The target is an alpha/beta hydrolase fold family protein from Bacteroidota.

Target sequence: MKNFKTICCLFAFLASVQLTAQNSFKVDVYGEGQPILLLPGFSSTANVYAEMIPTLAKNYQIHAFTFAGFGDVTPIQTQWLETIKKDLEAYIIKNELKNLTILGHSMGGTLGLWLASEDKNINKLILIDALPAMGALMFPDYDSDAIQYDSPYNKQLLSMSETDFEAMAHQMAKNMSIDPEGQKKIAVDMLKADRKTYVYGYTDLLKLDLRQKLSNIDIPVYILAANLPYGKEAAEKNYKNQYKNLKDYTLNFAENSMHFIMYDQPEWLNDQIKIALDTNE

Starting minibinder sequence: SEEEFRRLQQEIVRFAGHLQQFGVKGSPEDQRAFDAFMERAARAIDEGDEPQFSYAELQELLRILREADKYRPMALSAKFMLRRLERALAELAR

Predicted starting complex, target first:
Amino acid sequence: MKNFKTICCLFAFLASVQLTAQNSFKVDVYGEGQPILLLPGFSSTANVYAEMIPTLAKNYQIHAFTFAGFGDVTPIQTQWLETIKKDLEAYIIKNELKNLTILGHSMGGTLGLWLASEDKNINKLILIDALPAMGALMFPDYDSDAIQYDSPYNKQLLSMSETDFEAMAHQMAKNMSIDPEGQKKIAVDMLKADRKTYVYGYTDLLKLDLRQKLSNIDIPVYILAANLPYGKEAAEKNYKNQYKNLKDYTLNFAENSMHFIMYDQPEWLNDQIKIALDTNE
Amino acid sequence: SEEEFRRLQQEIVRFAGHLQQFGVKGSPEDQRAFDAFMERAARAIDEGDEPQFSYAELQELLRILREADKYRPMALSAKFMLRRLERALAELAR
Repeated sequence: MKNFKTICCLFAFLASVQLTAQNSFKVDVYGEGQPILLLPGFSSTANVYAEMIPTLAKNYQIHAFTFAGFGDVTPIQTQWLETIKKDLEAYIIKNELKNLTILGHSMGGTLGLWLASEDKNINKLILIDALPAMGALMFPDYDSDAIQYDSPYNKQLLSMSETDFEAMAHQMAKNMSIDPEGQKKIAVDMLKADRKTYVYGYTDLLKLDLRQKLSNIDIPVYILAANLPYGKEAAEKNYKNQYKNLKDYTLNFAENSMHFIMYDQPEWLNDQIKIALDTNE
Repeated sequence: SEEEFRRLQQEIVRFAGHLQQFGVKGSPEDQRAFDAFMERAARAIDEGDEPQFSYAELQELLRILREADKYRPMALSAKFMLRRLERALAELAR
């Protein structure tokens, strides 16, 4: 005794529920097994991980994120980075993710550090060229509480013509990847970004300084770092200084790679990720 | 070229604005001059224009940032960018 009209009403109801699940990010899930969150960097999408996902999904449940304002994900109005962090915490709890690894690139790695400093449900961090304090790349002693949203820098970026923003994006990409195809992907992602999210979300990232919170992290942390443009010696000094409060970590440098190691040295990166994942056995 | 100068000018102003967020240190005279540069830039943008500075004014802005490094040392990435901008501006003078 089934009514065809009743079935149609249930489908409409289910469609409306799906719209509420995408407040501050979109997630694509692949495979089954022990969970891994793939957190992209600033302005990037889950597609930064596209080459590694098929291999990882053979043995892991992969959750690949794209944050609000990037790619096709609708921007959110206020407290962008804090909302993402809170929604990530809620996502981990709601989906009952156990033995969780977070793999994060750049800002995605910084988010991983933030979560692990406050959340005991995370078992391992794998960080691709990520730092606990992005502002310390300008001044090691900066005051993150002094950073303002209303600044000439932000005004300039908000007012840039599309043509000038595109030129800037391509110029920045040349310093983020040695691979011409990687440079194109980086620039495309920057150009797709919601401009307000790009400008004010970066301010949110500058206001985040996790260096003092690193002492709260008791899980294994595997740091995979770029050696370009400044060379391994200078980069290693900066990494060791930024991470001095982290109790236990490994730090390994790619050869001949800029910030986007997944584009510049994909085979080395995949091998290092496999080693880091297998060490937990 | 004129377009090359325009783009370099915007790069220099953007870098100065980026550093301003962290607090640029210097002599009282240099701090006042830096604040005046950044206020001019902000005012131009508020009026719908691009900031406009002469070659000499851009040289002075970069000098102020170089002196600021002595008061509060920049990290390596900031020092590297400052050096690149100094060289680029000097090359356009030829």

All structures and changes in binding described here are computed predictions, not measurements.

## Leu19→Phe

Binder Leu19, in helix 1, rests against target Phe139, so what happens with Leu19→Phe? Predicted affinity falls, and leucine stays. The ring touches target Met138 as well as Phe139, but binder His18 loses its hydrogen bond to target Tyr202, and binder Arg72 its salt bridge to target Asp141. The extra bulk may unsettle the surrounding fit.

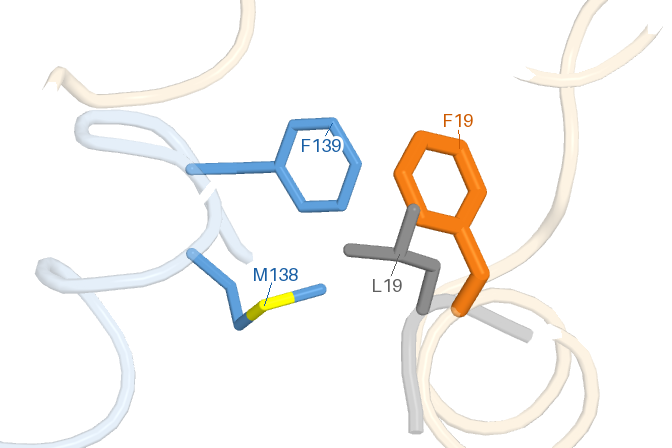
Leu19→Phe, with the old side chain in gray, the new one in orange, and target Met138 and Phe139 in blue. These views use one predicted model apiece and draw its polar contacts as dashes; the text goes by what most predictions agree on, which may be fewer bonds.

## Asp46→Pro

In helix 2, binder Asp46 forms a salt bridge with target Lys155. How does Asp46→Pro fare? It ranks about the same as the start and is set aside. Proline makes no lasting target contact, suggesting that the bridge is dispensable or that shifts elsewhere offset its loss.

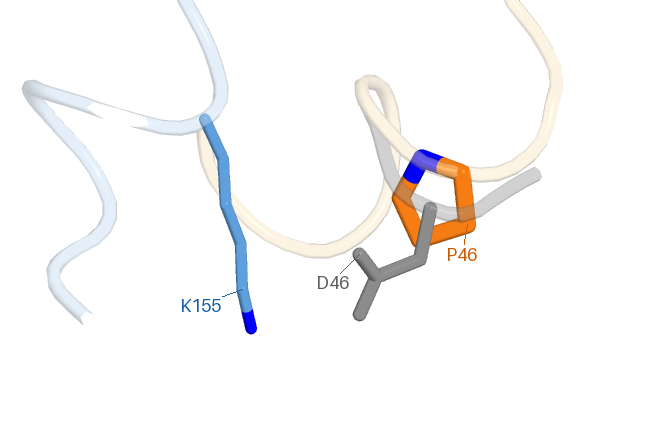
Asp46→Pro beside target Lys155.

## Gln10→Ser

What does Gln10→Ser do to a helix 1 residue that hydrogen-bonds with target Gln156? Predicted affinity hardly moves, so glutamine remains. The shorter serine only grazes that target residue, which suggests that the original bonds contribute little.

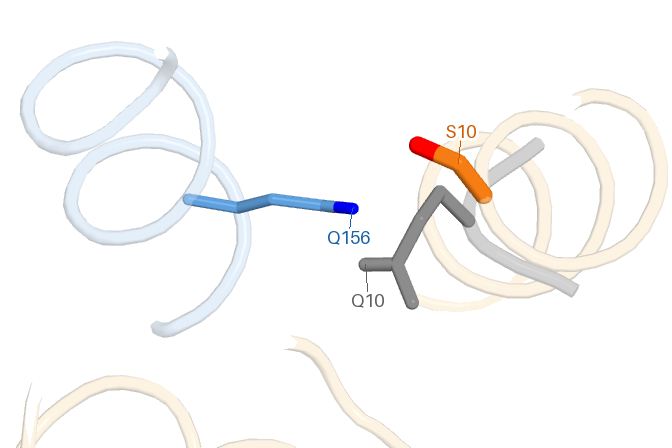
Gln10→Ser beside target Gln156.

## Arg7→Asn

Binder Arg7, also in helix 1, pairs with the negative charge of target Asp164. What follows from Arg7→Asn? The modelled interaction is about as strong as before, and the swap is dropped. Asparagine has no steady partner, but the lost salt bridge may be worth little if water competes for those charges.

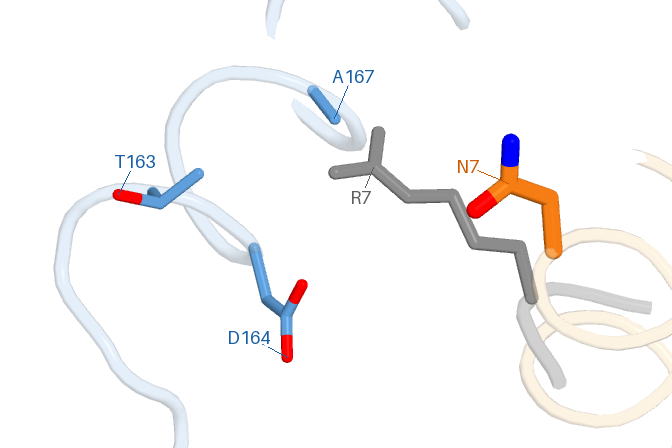
Arg7→Asn near target Thr163, Asp164 and Ala167.

## Gln10→Ile

What if Gln10→Ile puts a hydrophobic residue where the binder hydrogen-bonds with target Gln156? The ranking is essentially unchanged, leaving the start as the best design so far. Only a backbone hydrogen bond survives here. As with serine, the glutamine amide appears unnecessary.

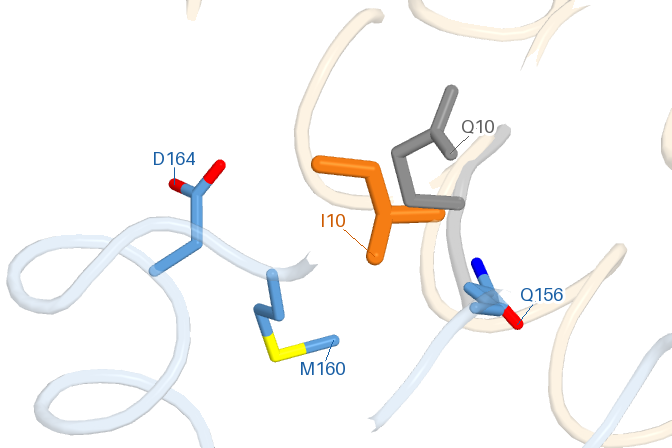
Gln10→Ile with target Gln156, Met160 and Asp164.

## Arg72→Lys

From a binder loop, Arg72 touches target Phe139 and forms a salt bridge with target Asp141. How does Arg72→Lys compare? Predicted binding stays level, and arginine is retained. Lysine keeps the ring contact but loses the bridge despite its positive charge, so that pairing seems to add little.

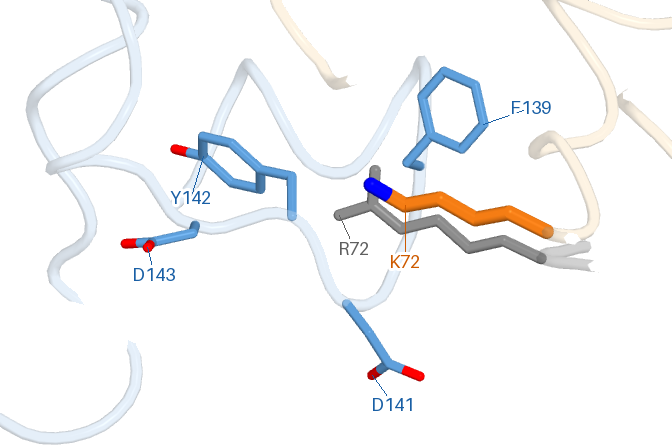
Arg72→Lys near target Phe139, Asp141, Tyr142 and Asp143.

## Met74→Phe

Binder Met74 lies in the same loop, also against target Phe139. Does Met74→Phe change anything? By the model, the mutant is about as likely to bind, and it is not kept. Phenylalanine meets the same partner and finds no other, so either hydrophobic side chain apparently serves.

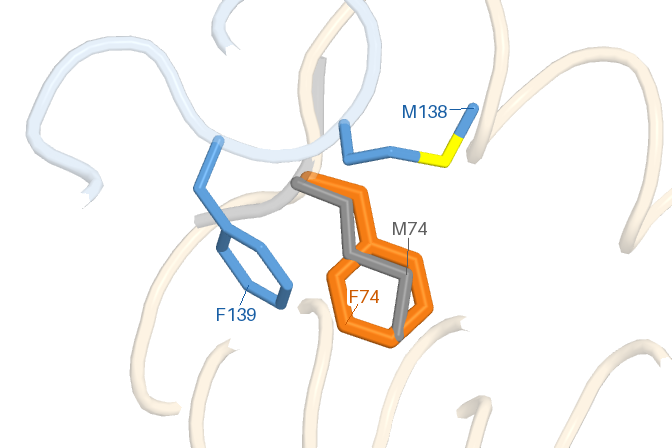
Met74→Phe beside target Met138 and Phe139.

## Arg14→Phe

In helix 1, binder Arg14 lies against target Tyr153, Gln156, Leu157 and Met168, with a backbone hydrogen bond to Gln156. What comes of Arg14→Phe? Predicted affinity falls sharply, and the swap is rejected. The ring touches only target Gln156 and Met160, and the hydrogen bond is gone. A broad, rigid side chain probably cannot settle where the flexible arginine does.

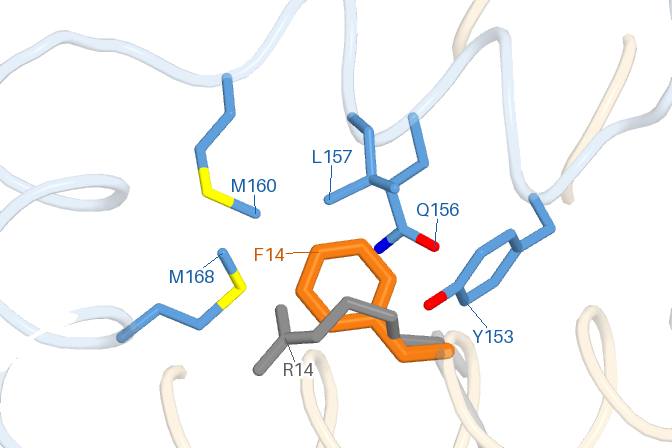
Arg14→Phe among target Tyr153, Gln156, Leu157, Met160 and Met168.

## Arg14→Leu

How does Arg14→Leu fare at the same spot, where arginine meets target Tyr153, Gln156, Leu157 and Met168? The modelled interaction gets stronger, making this the best design so far. Leucine keeps the backbone hydrogen bond and all those partners except Met168, while binder Gln10 gains contact with target Met160 and Asp164. This largely nonpolar patch seems to prefer a compact, uncharged side chain. Since phenylalanine is hydrophobic too, shape is probably what separates the two mutants.

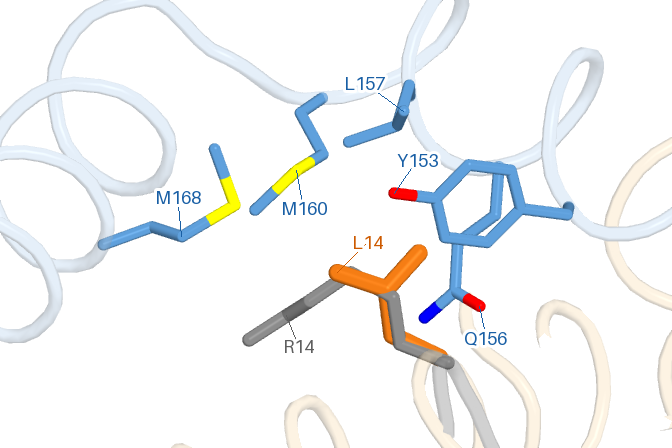
Arg14→Leu among target Tyr153, Gln156, Leu157, Met160 and Met168.

## His18→Gln

One helical turn along, binder His18 touches target Met138, Tyr153 and Tyr202, and hydrogen-bonds to the last. With Leu14 in place, what does His18→Gln do? The mutant ranks worse, so histidine stays. Glutamine still reaches the first two partners but neither touches nor bonds with target Tyr202, a plausible cause of the decline.

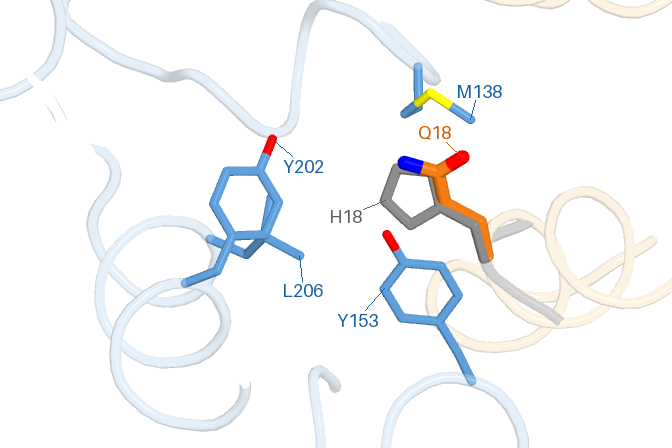
His18→Gln with target Met138, Tyr153, Tyr202 and Leu206.

## Ala75→Gly

Binder loop residue Ala75 sits against target Leu137, Met138, Phe139 and Pro140, its backbone hydrogen-bonded to that of Met138. What happens when Ala75→Gly removes its methyl group? Predicted affinity rises, and Gly75 joins Leu14 in the best design so far. The packing disappears, but the backbone bond holds, and binder Leu76 gains one to the backbone of target Leu137. Glycine's small size and flexibility may let the two main chains align better.

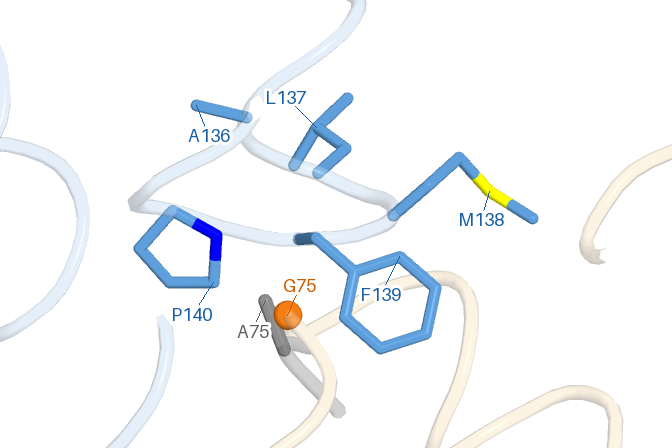
Ala75→Gly along the target stretch from Ala136 to Pro140.

## Gly17→Leu

Binder Gly17, in helix 1, only brushes target Tyr153. What is the effect of Gly17→Leu? The model finds this mutant more likely to bind, and Leu17 is carried forward with Leu14 and Gly75. The new side chain packs against target Pro152 and Tyr153, and binder Ala42 now reaches that proline too. Leucine probably fills a gap over the two rings, and may also steady the helix.

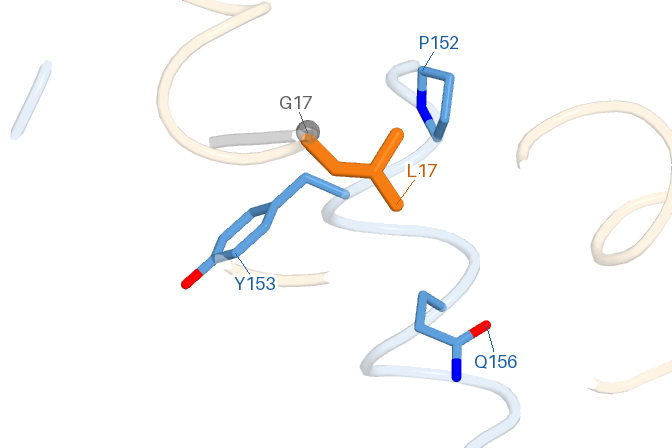
Gly17→Leu beside target Pro152, Tyr153 and Gln156.

## Met74→Phe in a new background

Binder Met74 still leans on target Phe139, so does Met74→Phe behave differently with glycine next door? It again ties with the best design so far, and methionine remains. The ring has the same lone partner, suggesting that an aromatic side chain offers nothing extra here.

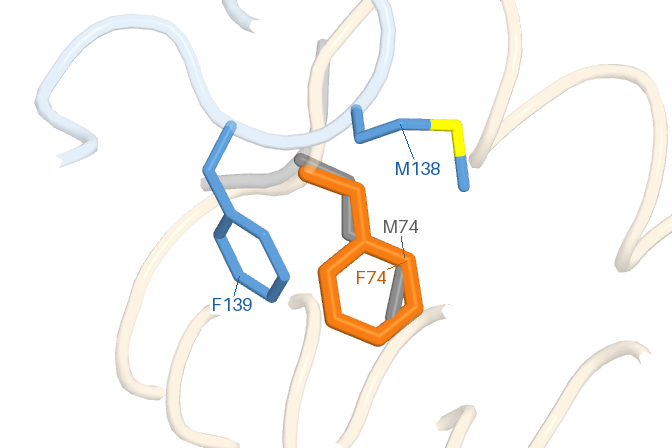
Met74→Phe in the updated binder, near target Met138 and Phe139.

## His18→Tyr

Binder His18 sits among target Met138, Tyr153 and its hydrogen-bond partner Tyr202. How does His18→Tyr do? There is no real change in predicted affinity, and the swap is left out. Tyrosine loses the hydrogen bond but touches all three residues plus target Leu206. Broader packing may compensate, as may new hydrogen bonds from binder Gln21 and Ser77 to target Ser151 and Tyr230, respectively.

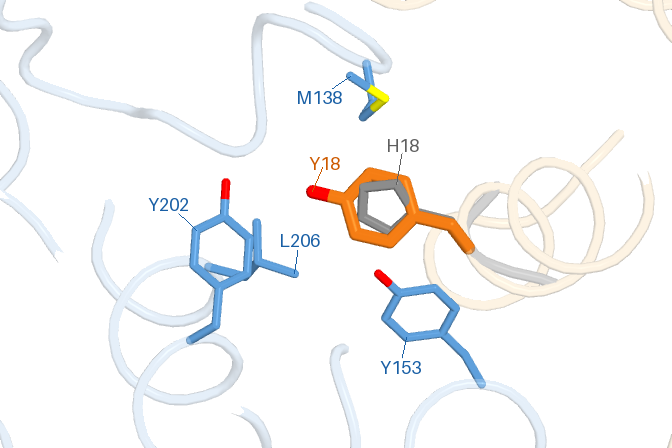
His18→Tyr with target Met138, Tyr153, Tyr202 and Leu206.

## His18→Asn

What about His18→Asn, which shrinks the residue that both touches and bonds with target Tyr202? It ranks alongside the best design so far, which keeps histidine. Asparagine packs against only target Met138 and Tyr153, yet preserves the hydrogen bond to Tyr202. Either packing or bonding with that tyrosine may be enough, whereas glutamine offers neither.

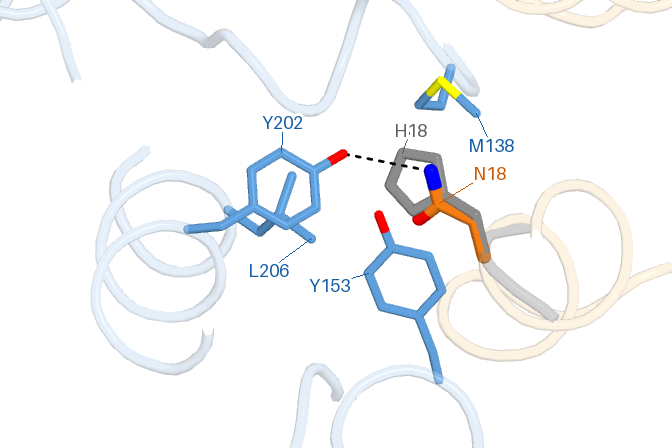
His18→Asn with target Met138, Tyr153, Tyr202 and Leu206.

## Glu11→Asn

In helix 1, binder Glu11 makes glancing contact with target Gln171. Does Glu11→Asn matter? The modelled interaction holds steady, and glutamate stays. Asparagine finds no consistent partner, as might be expected at the fringe of the interface.

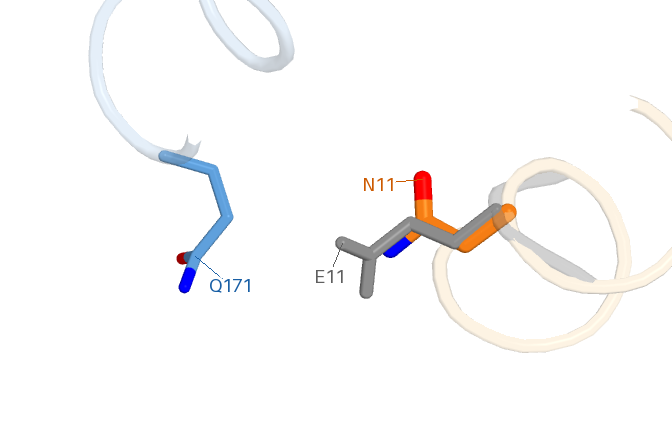
Glu11→Asn near target Gln171.

## Arg72→Gln

Binder Arg72 touches target Phe139 and Asp141, forming a salt bridge with the latter. What if Arg72→Gln removes the charge? Predicted affinity is much the same, and the swap is not adopted. Like lysine, glutamine keeps only the contact with target Phe139, again suggesting that the bridge is optional.

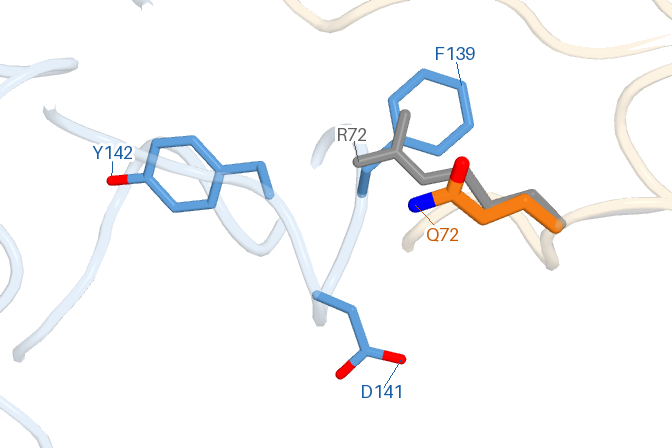
Arg72→Gln near target Phe139, Asp141 and Tyr142.

## What this target wants

The best design overall combines Arg14→Leu, Gly17→Leu and Ala75→Gly. It ranks far better than the start, and its interface is predicted with confidence.

Final sequence: SEEEFRRLQQEIVLFALHLQQFGVKGSPEDQRAFDAFMERAARAIDEGDEPQFSYAELQELLRILREADKYRPMGLSAKFMLRRLERALAELAR

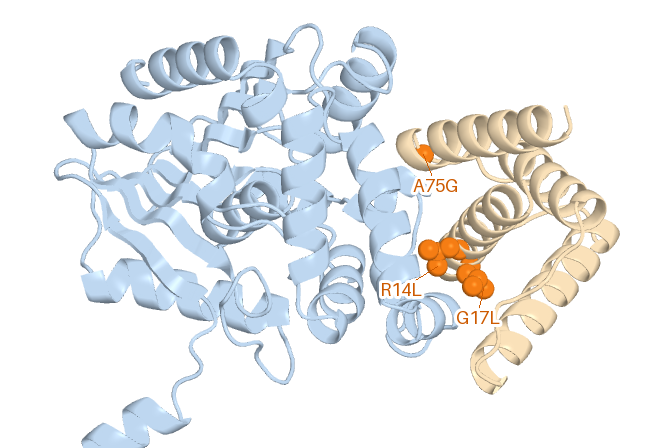
The final complex, with the target in pale blue, the binder in pale orange and the side chains that differ from the start as orange spheres.

The predictions favor a well-fitted hydrophobic face on binder helix 1, with leucines at positions 14 and 17 covering target Pro152, Tyr153 and Leu157. Binder position 18 appears to need a side chain that engages target Tyr202, as histidine, tyrosine and asparagine do. Binder Leu19 and Phe22 cover target Met138 and Phe139, although position 22 is untested.

At binder position 75, the predictions prefer glycine to alanine, within a stretch that pairs backbone to backbone with target Leu137 and Met138. The salt bridges from binder positions 7, 46 and 72 each seem expendable, and positions 10, 11 and 74 tolerate the swaps tried. By the model, the changes to avoid are a bulky phenylalanine at binder position 14 or 19, and a residue at 18, such as glutamine, that lets go of target Tyr202.